The surface this binder covers centers on an exposed loop of the target that carries a phenylalanine. Around it lie a short strand with a basic residue, a polar loop with a lysine, and a helix that offers a proline, acidic residues and a second lysine. It is a mixed surface, greasy in the middle and charged at the edges. The target is a bacterial GIY-YIG domain-containing protein, and the binder is an antibody Fv, a heavy and a light variable domain.

Every structure and every verdict on binding below is computed; nothing has been measured in a laboratory.

Target sequence: MYWIHRIGTFFNDEPGNYILAKEVEAGSWEAVYIGHTASLQKQLVDPEKEACAKQNGATHVHVHSTPTGESRRAAEQIDLVAKWRPVCNE

Starting design, heavy and light chains: VH: EVQLLESGGGLVQPGGSLRLSCAASGFTFDNYAMSWVRQAPGKGLEWVSAIDSEGDKTYYADSVKGRFTISRDNSKNTLYLQMNSLRAEDTAVYYCARKSWFGIGYFDLWGRGTLVTVSS VL: QSVLTQPPSVSAAPGQKVTISCSGSSSNLRDSGFSWYQQLPGTAPKLLIYDNKYRPSGIPDRFSGSKSGTSATLGITGLQTGDEADYYCGTFDYSSLRQVFGGGTKLTVL

Backbone model:
Amino acid sequence: MYWIHRIGTFFNDEPGNYILAKEVEAGSWEAVYIGHTASLQKQLVDPEKEACAKQNGATHVHVHSTPTGESRRAAEQIDLVAKWRPVCNE
Amino acid sequence: EVQLLESGGGLVQPGGSLRLSCAASGFTFDNYAMSWVRQAPGKGLEWVSAIDSEGDKTYYADSVKGRFTISRDNSKNTLYLQMNSLRAEDTAVYYCARKSWFGIGYFDLWGRGTLVTVSS
Amino acid sequence: QSVLTQPPSVSAAPGQKVTISCSGSSSNLRDSGFSWYQQLPGTAPKLLIYDNKYRPSGIPDRFSGSKSGTSATLGITGLQTGDEADYYCGTFDYSSLRQVFGGGTKLTVL
């Protein structure tokens, strides 16, 4: 289950997958960047990806807490990137 | 023009209260967590408080916990600091600072500051 | 609670190079990103370096940053009289959920 938050939300120290997104219509989202992290509380993206997400109008982060391990988080990211092809992942 | 502008500082007696405001312009205020950072005359920077972009989670330095309340009104692009039970050691310039987009990182935009003087 | 220790002052002549150290007191800071702020006399702080080594737009490349463990270093080459300022390091301590600043370093250009 992905939870939707405004960018700038403070998270608990949990591992997870995330989608930086913009709302294109009410309740409809465009993925701008997709990643994963060992800690949602820490900085999520490097500065280059942050700059790209800002330039492309991201306003929200969709998060899924994925405590099951790095390989699962990496696999989920690959699946999401293939599905949504976000502009800031390439 | 991207800027932060603090107001509400002044002279107050110990035990008194003040409310600081910080007006944001030139950026999407709703996308940023915010902080207050203070600097006593001739001293270094001291972090005071932080609030996330939605206003749901707040953090405070131990020195102000229970006396200060950070809040925001995203419809007015404004950050607030309610300061109660003021003490002489609260005398400082108070800066409004915009946090990086993710987490509780670094401060990429600062206001000019507003002076709070707590003196008998 | 974590402490960031900076030398109180450094000085050098125009054109020279200086470094300013920022020593973290706690292993909790190993995973934290360091930032540096310049405060020119009578002005608000300005972000100079973020996430250990990156410069915001408009900061010249003669300013540099690095991190080793829980310590950070700010480097300034080609010193100019306009670099005379107070410099602060900062980081976030995830164990206490607090922003931490160093005590500041006054740079004098003579």

Residues are numbered sequentially along each chain, not by an antibody numbering scheme.

In the starting model, the heavy chain covers the target's loop from I7 to N12. Heavy A33, A50, D52, K57, Y59 and I104 all pack against target F10, and the side chains of heavy D52 and K57 also hydrogen-bond to its backbone. Heavy S53 and E54 bond to the backbone of the neighboring stretch from R6 to T9. From CDR-H3, heavy W101 lies across target I7, E50, A53, K54 and A58, while heavy F102 reaches L20, L44, V45 and E50. The light chain holds the other edge: D31 forms a salt bridge with target K42, Y94 packs on Q41 and K42, and Y50 and Y54 rest on P47. This design is the first baseline, and each variant is compared with the best design so far.

**Variant 1: heavy Y32T**

Heavy Y32T, in CDR-H1, is predicted to be harmless, neither gaining nor losing noticeably, so the baseline stays as it is. Tyrosine 32 only grazes target I7 and K54, and the smaller threonine still touches I7 lightly. Nearby, heavy D30 picks up a salt bridge with target R6. A side chain with so little contact probably has little to lose when it is trimmed.

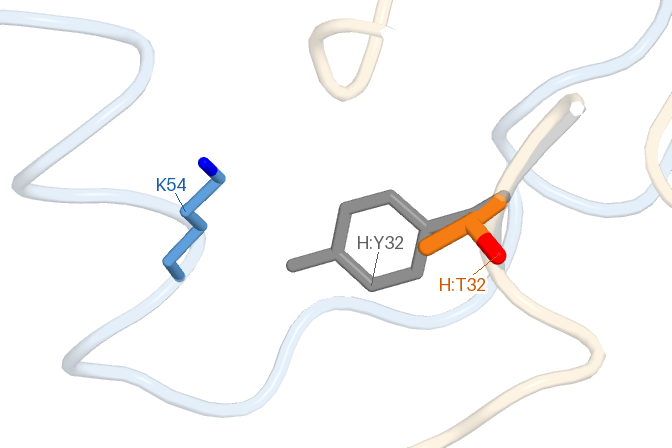
Heavy Y32T beside target K54, with the old side chain in gray, the new one in orange and the target residue in blue. These views use one predicted model apiece and draw its polar contacts as dashes; the text goes by what most predictions agree on, which may be fewer bonds.

**Variant 2: heavy A50P/light Y94V**

Heavy A50P, in CDR-H2, and light Y94V, in CDR-L3, are together predicted to bind far worse, and the baseline is kept. Heavy A50 packs on target F10 and light Y94 on target Q41 and K42. After the edits, the model can no longer place either new residue with confidence. Valine is smaller than tyrosine and has no aromatic ring, which may weaken the light chain's hold, but the pair was changed together and the damage cannot be assigned to either edit.

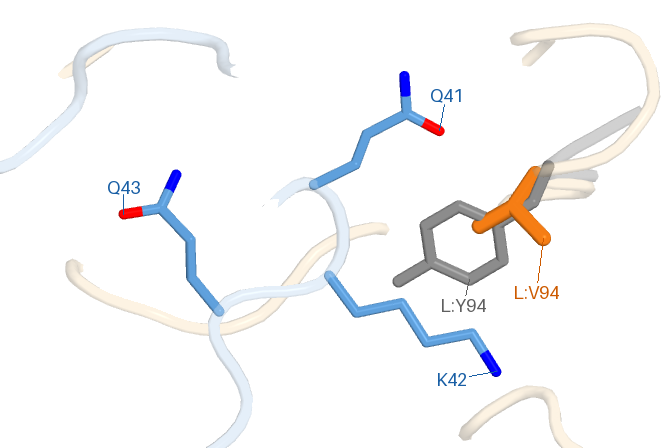
Light Y94V beside target Q41, K42 and Q43.

**Variant 3: heavy D52A**

Heavy D52A, a single edit in CDR-H2, is expected to hurt binding, so the baseline does not change. Aspartate 52 packs on target T9 and F10, and its side chain hydrogen-bonds to the backbone of F10. Alanine has no polar group with which to make that bond, and its position in the model is uncertain. The lost hydrogen bond is a likely reason for the decline.

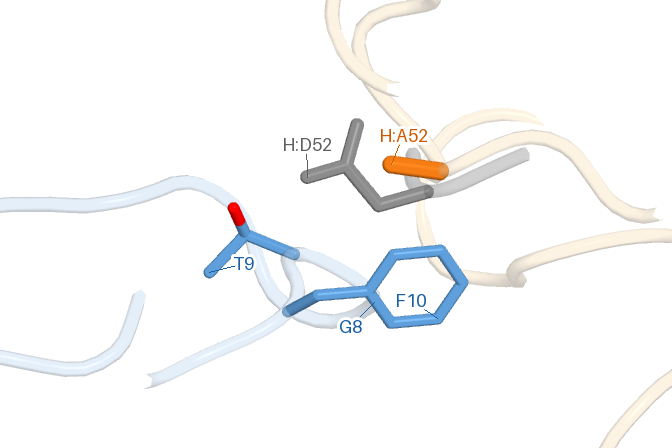
Heavy D52A beside target G8, T9 and F10.

**Variant 4: light D51S**

Light D51S, in CDR-L2, is predicted to bind better, and it becomes the new baseline. The contacts do not explain why. Aspartate and serine alike just brush target Q43 and P47, and elsewhere the backbone hydrogen bond from heavy D30 to target R6 is lost. The edit removes a negative charge, but nothing in the model shows what that buys.

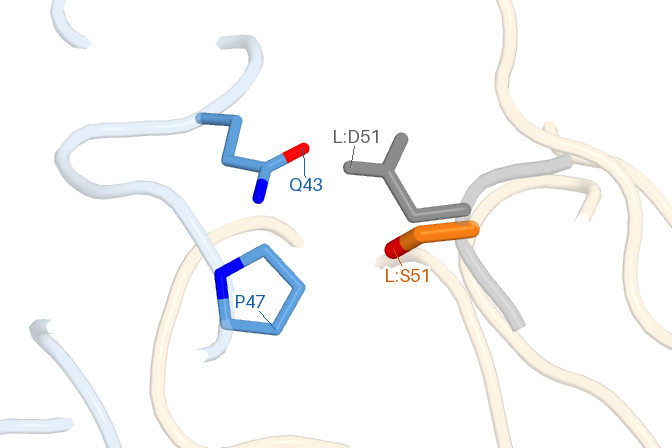
Light D51S beside target Q43 and P47.

**Variant 5: heavy D30Y**

Heavy D30Y, in CDR-H1, is predicted to be harmless, leaving the design about where it was; the baseline keeps its aspartate. In that baseline, heavy D30 packs on target R6 and forms a salt bridge with it. Tyrosine has no charge to offer and gives up the salt bridge, yet it still packs on R6. Contact from the larger aromatic side chain may make up for the lost charge pairing.

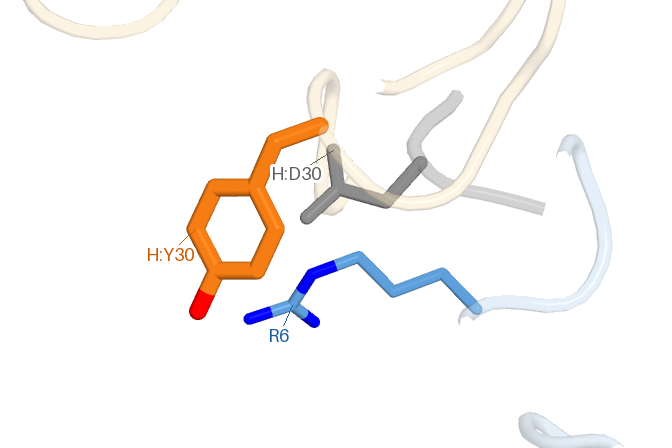
Heavy D30Y beside target R6.

**Variant 6: light G33K**

Light G33K, in CDR-L1, is expected to help, and it is carried forward as the new baseline. Glycine 33 has no side chain and makes no lasting contact with the target. The lysine that replaces it reaches far enough to skim target Q43, but no more. So slight a touch hardly accounts for the predicted gain, and the contacts leave it unexplained.

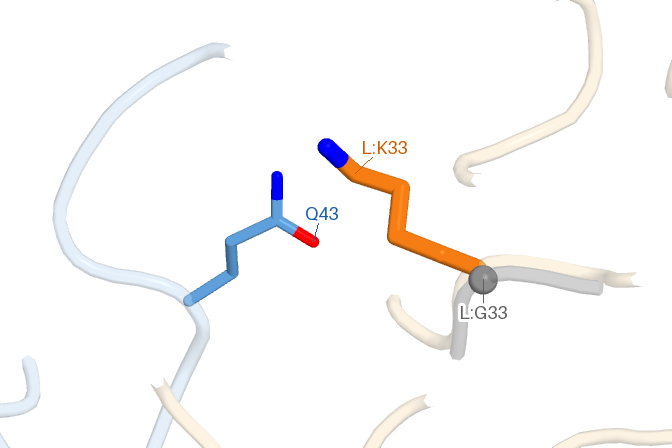
Light G33K beside target Q43.

**Variant 7: heavy E54D/light S51D/light Y54R**

Heavy E54D, in CDR-H2, joined by light S51D and Y54R, both in CDR-L2, is predicted to bind far worse, and the baseline stands. Heavy E54 packs on target R6 and its side chain hydrogen-bonds to the backbone there; aspartate, one carbon shorter, only brushes R6 and T9. Light S51D restores the aspartate that variant 4 removed, and it now grazes P47 alone. Light R54 keeps the packing on P47 and adds a salt bridge with target E48. Farther off, heavy K57 gains a hydrogen bond to the backbone of F10, while heavy S53 loses one to the backbone of G8 and heavy W101 loses its contact with A58. The shorter acid at 54 may be part of the problem, though three edits made at once cannot be separated. What is clear is that a new salt bridge does not rescue the variant.

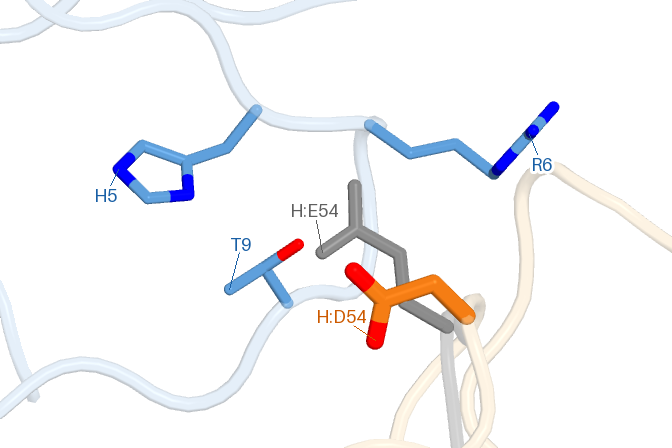
Heavy E54D beside target H5, R6 and T9.

**Variant 8: heavy A50K/heavy I51L/heavy Y106I**

Heavy A50K and I51L, in CDR-H2, together with Y106I, in CDR-H3, are predicted to be harmful by a wide margin, so the baseline is unchanged. Before the edits, heavy A50 packs on target F10, I51 grazes the same residue, and Y106 lightly touches Q43 and E50. Afterward, none of the three positions is modelled with confidence. A long, charged lysine is a poor match for the greasy ring of F10, which makes A50K a plausible contributor, but the variant does not isolate it.

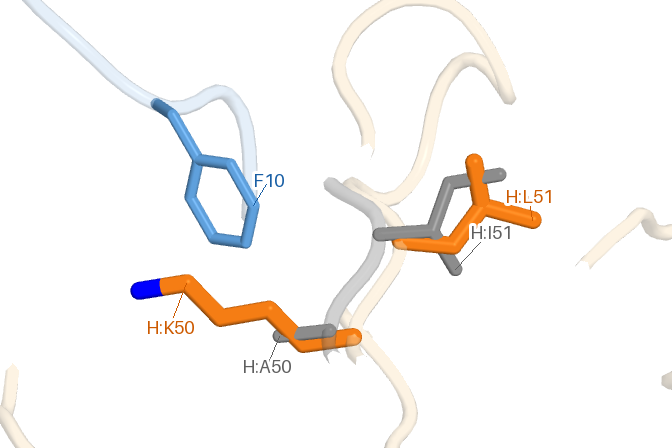
Heavy A50K and I51L beside target F10.

**Variant 9: heavy W101Q**

Heavy W101Q, a lone edit in CDR-H3, is predicted to bind worse, and the tryptophan stays in the baseline. Tryptophan 101 lies against target I7, E50, A53, K54 and A58. Glutamine keeps only the packing on I7, and the neighboring heavy F102 loses its contact with L44. Glutamine is smaller and polar, so the likely cost is the broad nonpolar surface that tryptophan lays over the target.

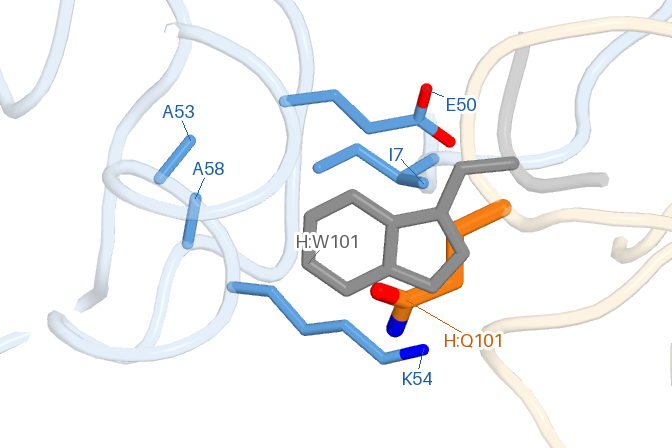
Heavy W101Q beside target I7, E50, A53, K54 and A58.

**Variant 10: heavy A33L/light Y94I**

Heavy A33L, in CDR-H1, with light Y94I, in CDR-L3, is expected to hurt binding severely; the baseline is retained. Heavy A33 packs on target F10, and light Y94 packs on Q41 and K42. Neither replacement has a dependable position in the model. Leucine is bulkier than alanine and may crowd the space beside F10, but light Y94 changes at the same time, so the blame stays shared.

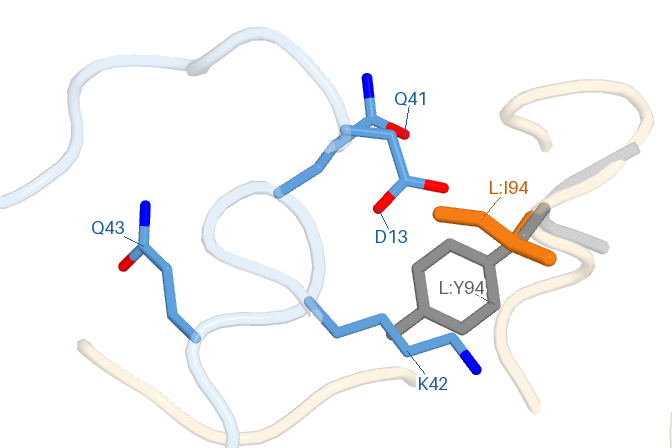
Light Y94I beside target D13, Q41, K42 and Q43.

**Variant 11: heavy N31M/heavy F102L/light R98A**

Heavy N31M, in CDR-H1, heavy F102L, in CDR-H3, and light R98A, in CDR-L3, are together predicted to bind better, and all three pass into the new baseline. Heavy N31 hydrogen-bonds to target R6; methionine gives that up and packs on R6 and T59 instead. Heavy L102 keeps the contacts with I7, L20 and E50 but loses those with L44 and V45. Light residue 98 has no steady contact with the target before or after. Around them, heavy D30 regains its backbone hydrogen bond to R6, heavy Y32 bonds to K54, and light Y54 bonds to E48. The added hydrogen bonds may contribute to the gain, but which edit brings them is unknown.

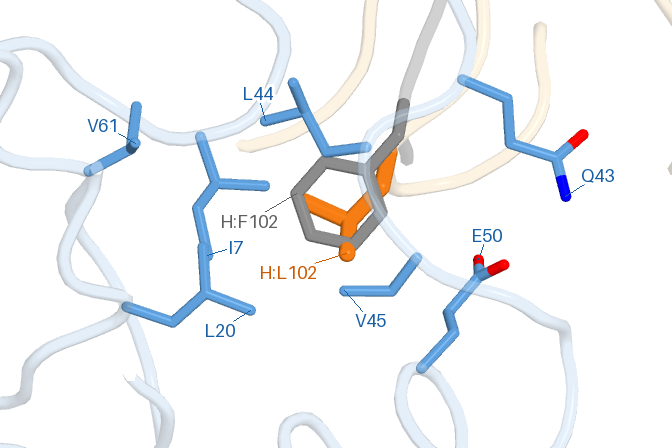
Heavy F102L beside target I7, L20, Q43, L44, V45, E50 and V61.

**Variant 12: heavy K57F**

Heavy K57F, in CDR-H2, is predicted to bind far worse, although only one residue changes, and the baseline keeps its lysine. Lysine 57 does two jobs, packing on target F10 and hydrogen-bonding to N12. Phenylalanine still packs on F10 but loses the bond to N12. Because the greasy contact survives, the missing polar one is the likelier cause.

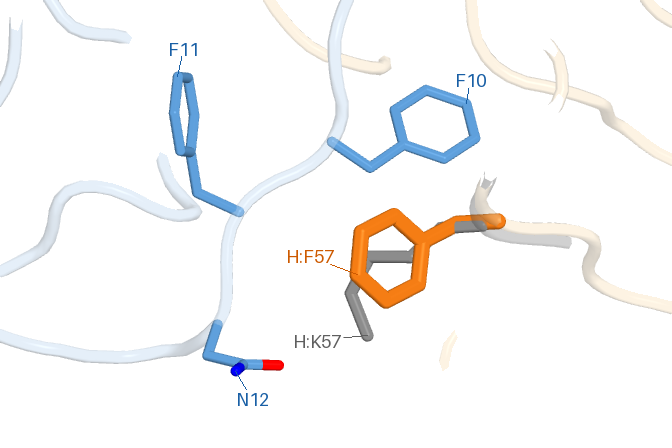
Heavy K57F beside target F10, F11 and N12.

**Variant 13: heavy S53D/heavy W101F**

Heavy S53D, in CDR-H2, and heavy W101F, in CDR-H3, are predicted to be strongly harmful as a pair, and the baseline remains. Serine 53 is richly connected: its side chain hydrogen-bonds to the backbone of target I7, G8 and T9, its own backbone bonds to that of G8, and it packs on G8. Tryptophan 101 still spans I7, E50, A53, K54 and A58. Both new residues are left without a confident position. Phenylalanine is aromatic but smaller than tryptophan, so it may cover less of the surface; how much of the loss belongs to S53D cannot be told.

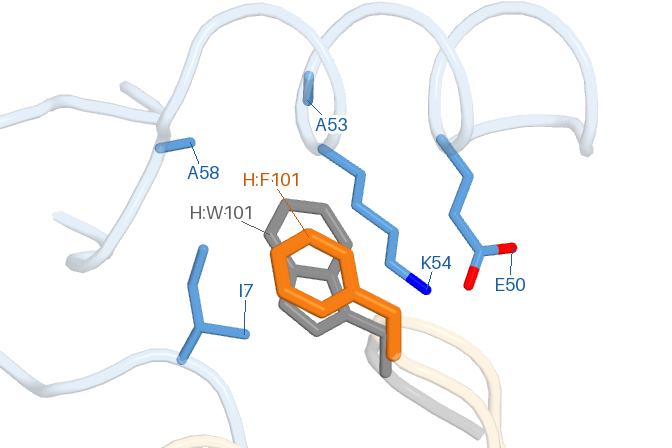
Heavy W101F beside target I7, E50, A53, K54 and A58.

**Variant 14: light S96L**

Light S96L, in CDR-L3, is predicted to be harmless, with no real change either way, and the baseline keeps its serine. Neither the small polar serine nor the larger, greasy leucine makes steady contact with the target. A side chain that stays clear of the partner has little direct means of affecting the fit.

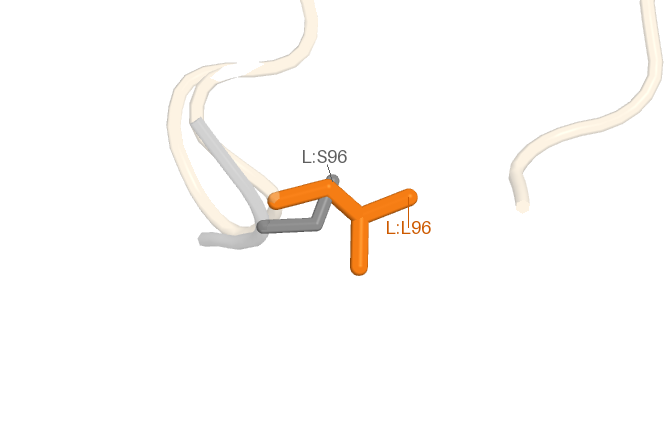
Light S96L, with no target residue close enough to be drawn.

**Variant 15: heavy Y59F/light Y94R/light L97D**

Heavy Y59F, in CDR-H2, combined with light Y94R and L97D, in CDR-L3, is predicted to bind far worse, and none of the three is kept. Heavy F59 still packs on target F10, as tyrosine does. Light R94 abandons the packing on Q41 and K42, forming a salt bridge with D13 and a hydrogen bond to S39, but it also sits close to K42, which carries the same positive charge. Light residue 97 skims Q41 before and after. Elsewhere heavy I104 gains packing on Q41, while heavy D30 loses its backbone bond to R6 and heavy M31 its packing there. Repulsion between R94 and K42 may add to the loss, though the edits are not tested apart.

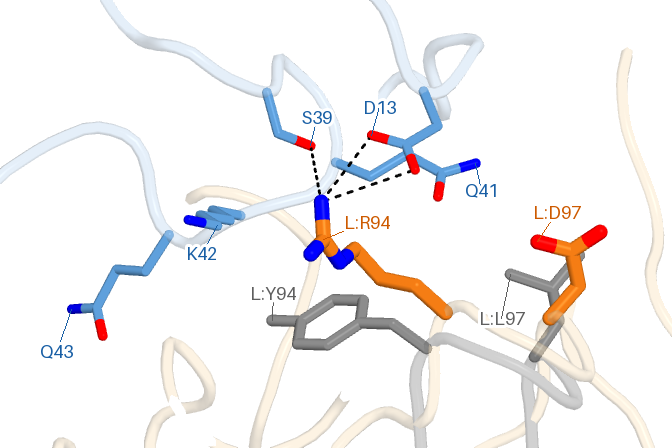
Light Y94R and L97D beside target D13, S39, Q41, K42 and Q43.

**Variant 16: heavy S100G/light R30G**

Heavy S100G, in CDR-H3, and light R30G, in CDR-L1, are together expected to help, and both enter the new baseline. Neither position holds steady contact with the target, before or after. The one visible gain is indirect: heavy Y106 now hydrogen-bonds to target E50. That bond may account for part of the improvement, but the model does not show which glycine, if either, brings it about.

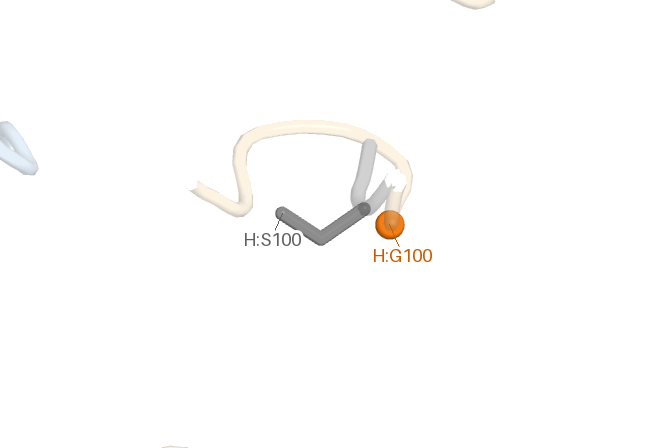
Heavy S100G, with no target residue close enough to be drawn.

**Variant 17: heavy Y59M**

Heavy Y59M, in CDR-H2, is predicted to be harmless, performing about as well as the baseline, which keeps its tyrosine. Tyrosine 59 packs on target F10, and so does methionine. A nonpolar side chain without a ring seems able to fill this place, so the aromatic ring is probably not essential here.

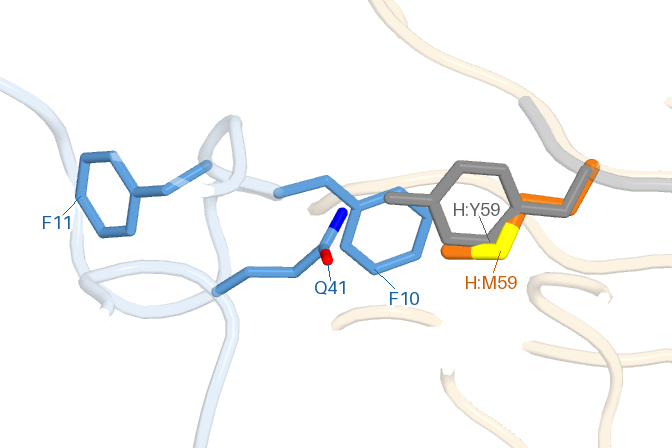
Heavy Y59M beside target F10, F11 and Q41.

**The design that emerges**

The best design overall is the one set by variant 16. It carries light D51S, G33K, R98A and R30G, and heavy N31M, F102L and S100G. It is predicted to bind far better than the starting design, and its modelled interface is confident.

Final design, heavy and light chains: VH: EVQLLESGGGLVQPGGSLRLSCAASGFTFDMYAMSWVRQAPGKGLEWVSAIDSEGDKTYYADSVKGRFTISRDNSKNTLYLQMNSLRAEDTAVYYCARKGWLGIGYFDLWGRGTLVTVSS VL: QSVLTQPPSVSAAPGQKVTISCSGSSSNLGDSKFSWYQQLPGTAPKLLIYSNKYRPSGIPDRFSGSKSGTSATLGITGLQTGDEADYYCGTFDYSSLAQVFGGGTKLTVL

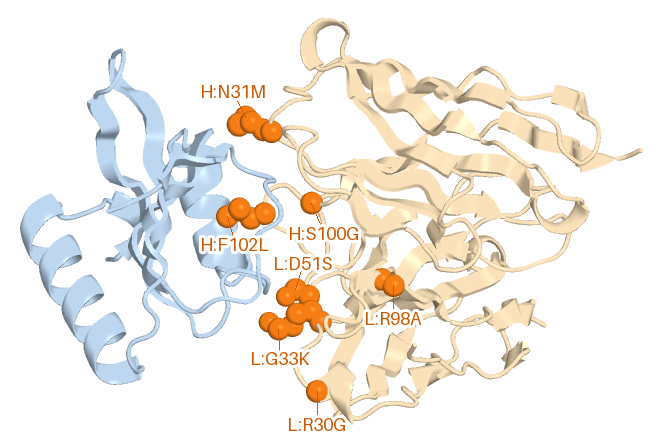
The whole final complex, with the target in pale blue, the binder in pale orange and the side chains that differ from the start as orange spheres.

**What this target wants from a binder**

The predictions favor a heavy chain that closes around target F10 and the loop beside it. Heavy D52 and K57 have the clearest support, since each was changed alone and each change is predicted to hurt: an acid at 52 that can bond to the backbone of F10, and at 57 a lysine that both packs on F10 and reaches N12. Heavy W101 belongs with them. Glutamine alone is predicted to be worse there, and phenylalanine fares badly in company with S53D, so a broad, greasy aromatic side chain is the safest choice.

Other positions call for caution rather than certainty. Small alanines at heavy 33 and 50 sit against F10, and every variant that replaces one is predicted to be far worse, but always with another edit alongside. The same holds for light Y94, where valine, isoleucine and arginine all appear in failing combinations; keeping the tyrosine over Q41 and K42 is the prudent reading. Heavy S53 and E54, which bond to the backbone from R6 to T9, are also best left alone, though neither was tested by itself.

There is freedom as well. Heavy 59 accepts methionine, heavy 30 accepts tyrosine, and heavy 32 accepts threonine, at least in the baselines where each was tried. Light 96 tolerates leucine away from the target. At the light chain's edge, serine at 51 and lysine at 33 are each favored on their own, for reasons the contacts do not reveal. Methionine at heavy 31 and leucine at heavy 102 are favored only as part of a group.

What the predictions advise against is trading away the contacts around F10, shrinking the side chain at heavy 101, or counting on a new salt bridge to make up for losses elsewhere.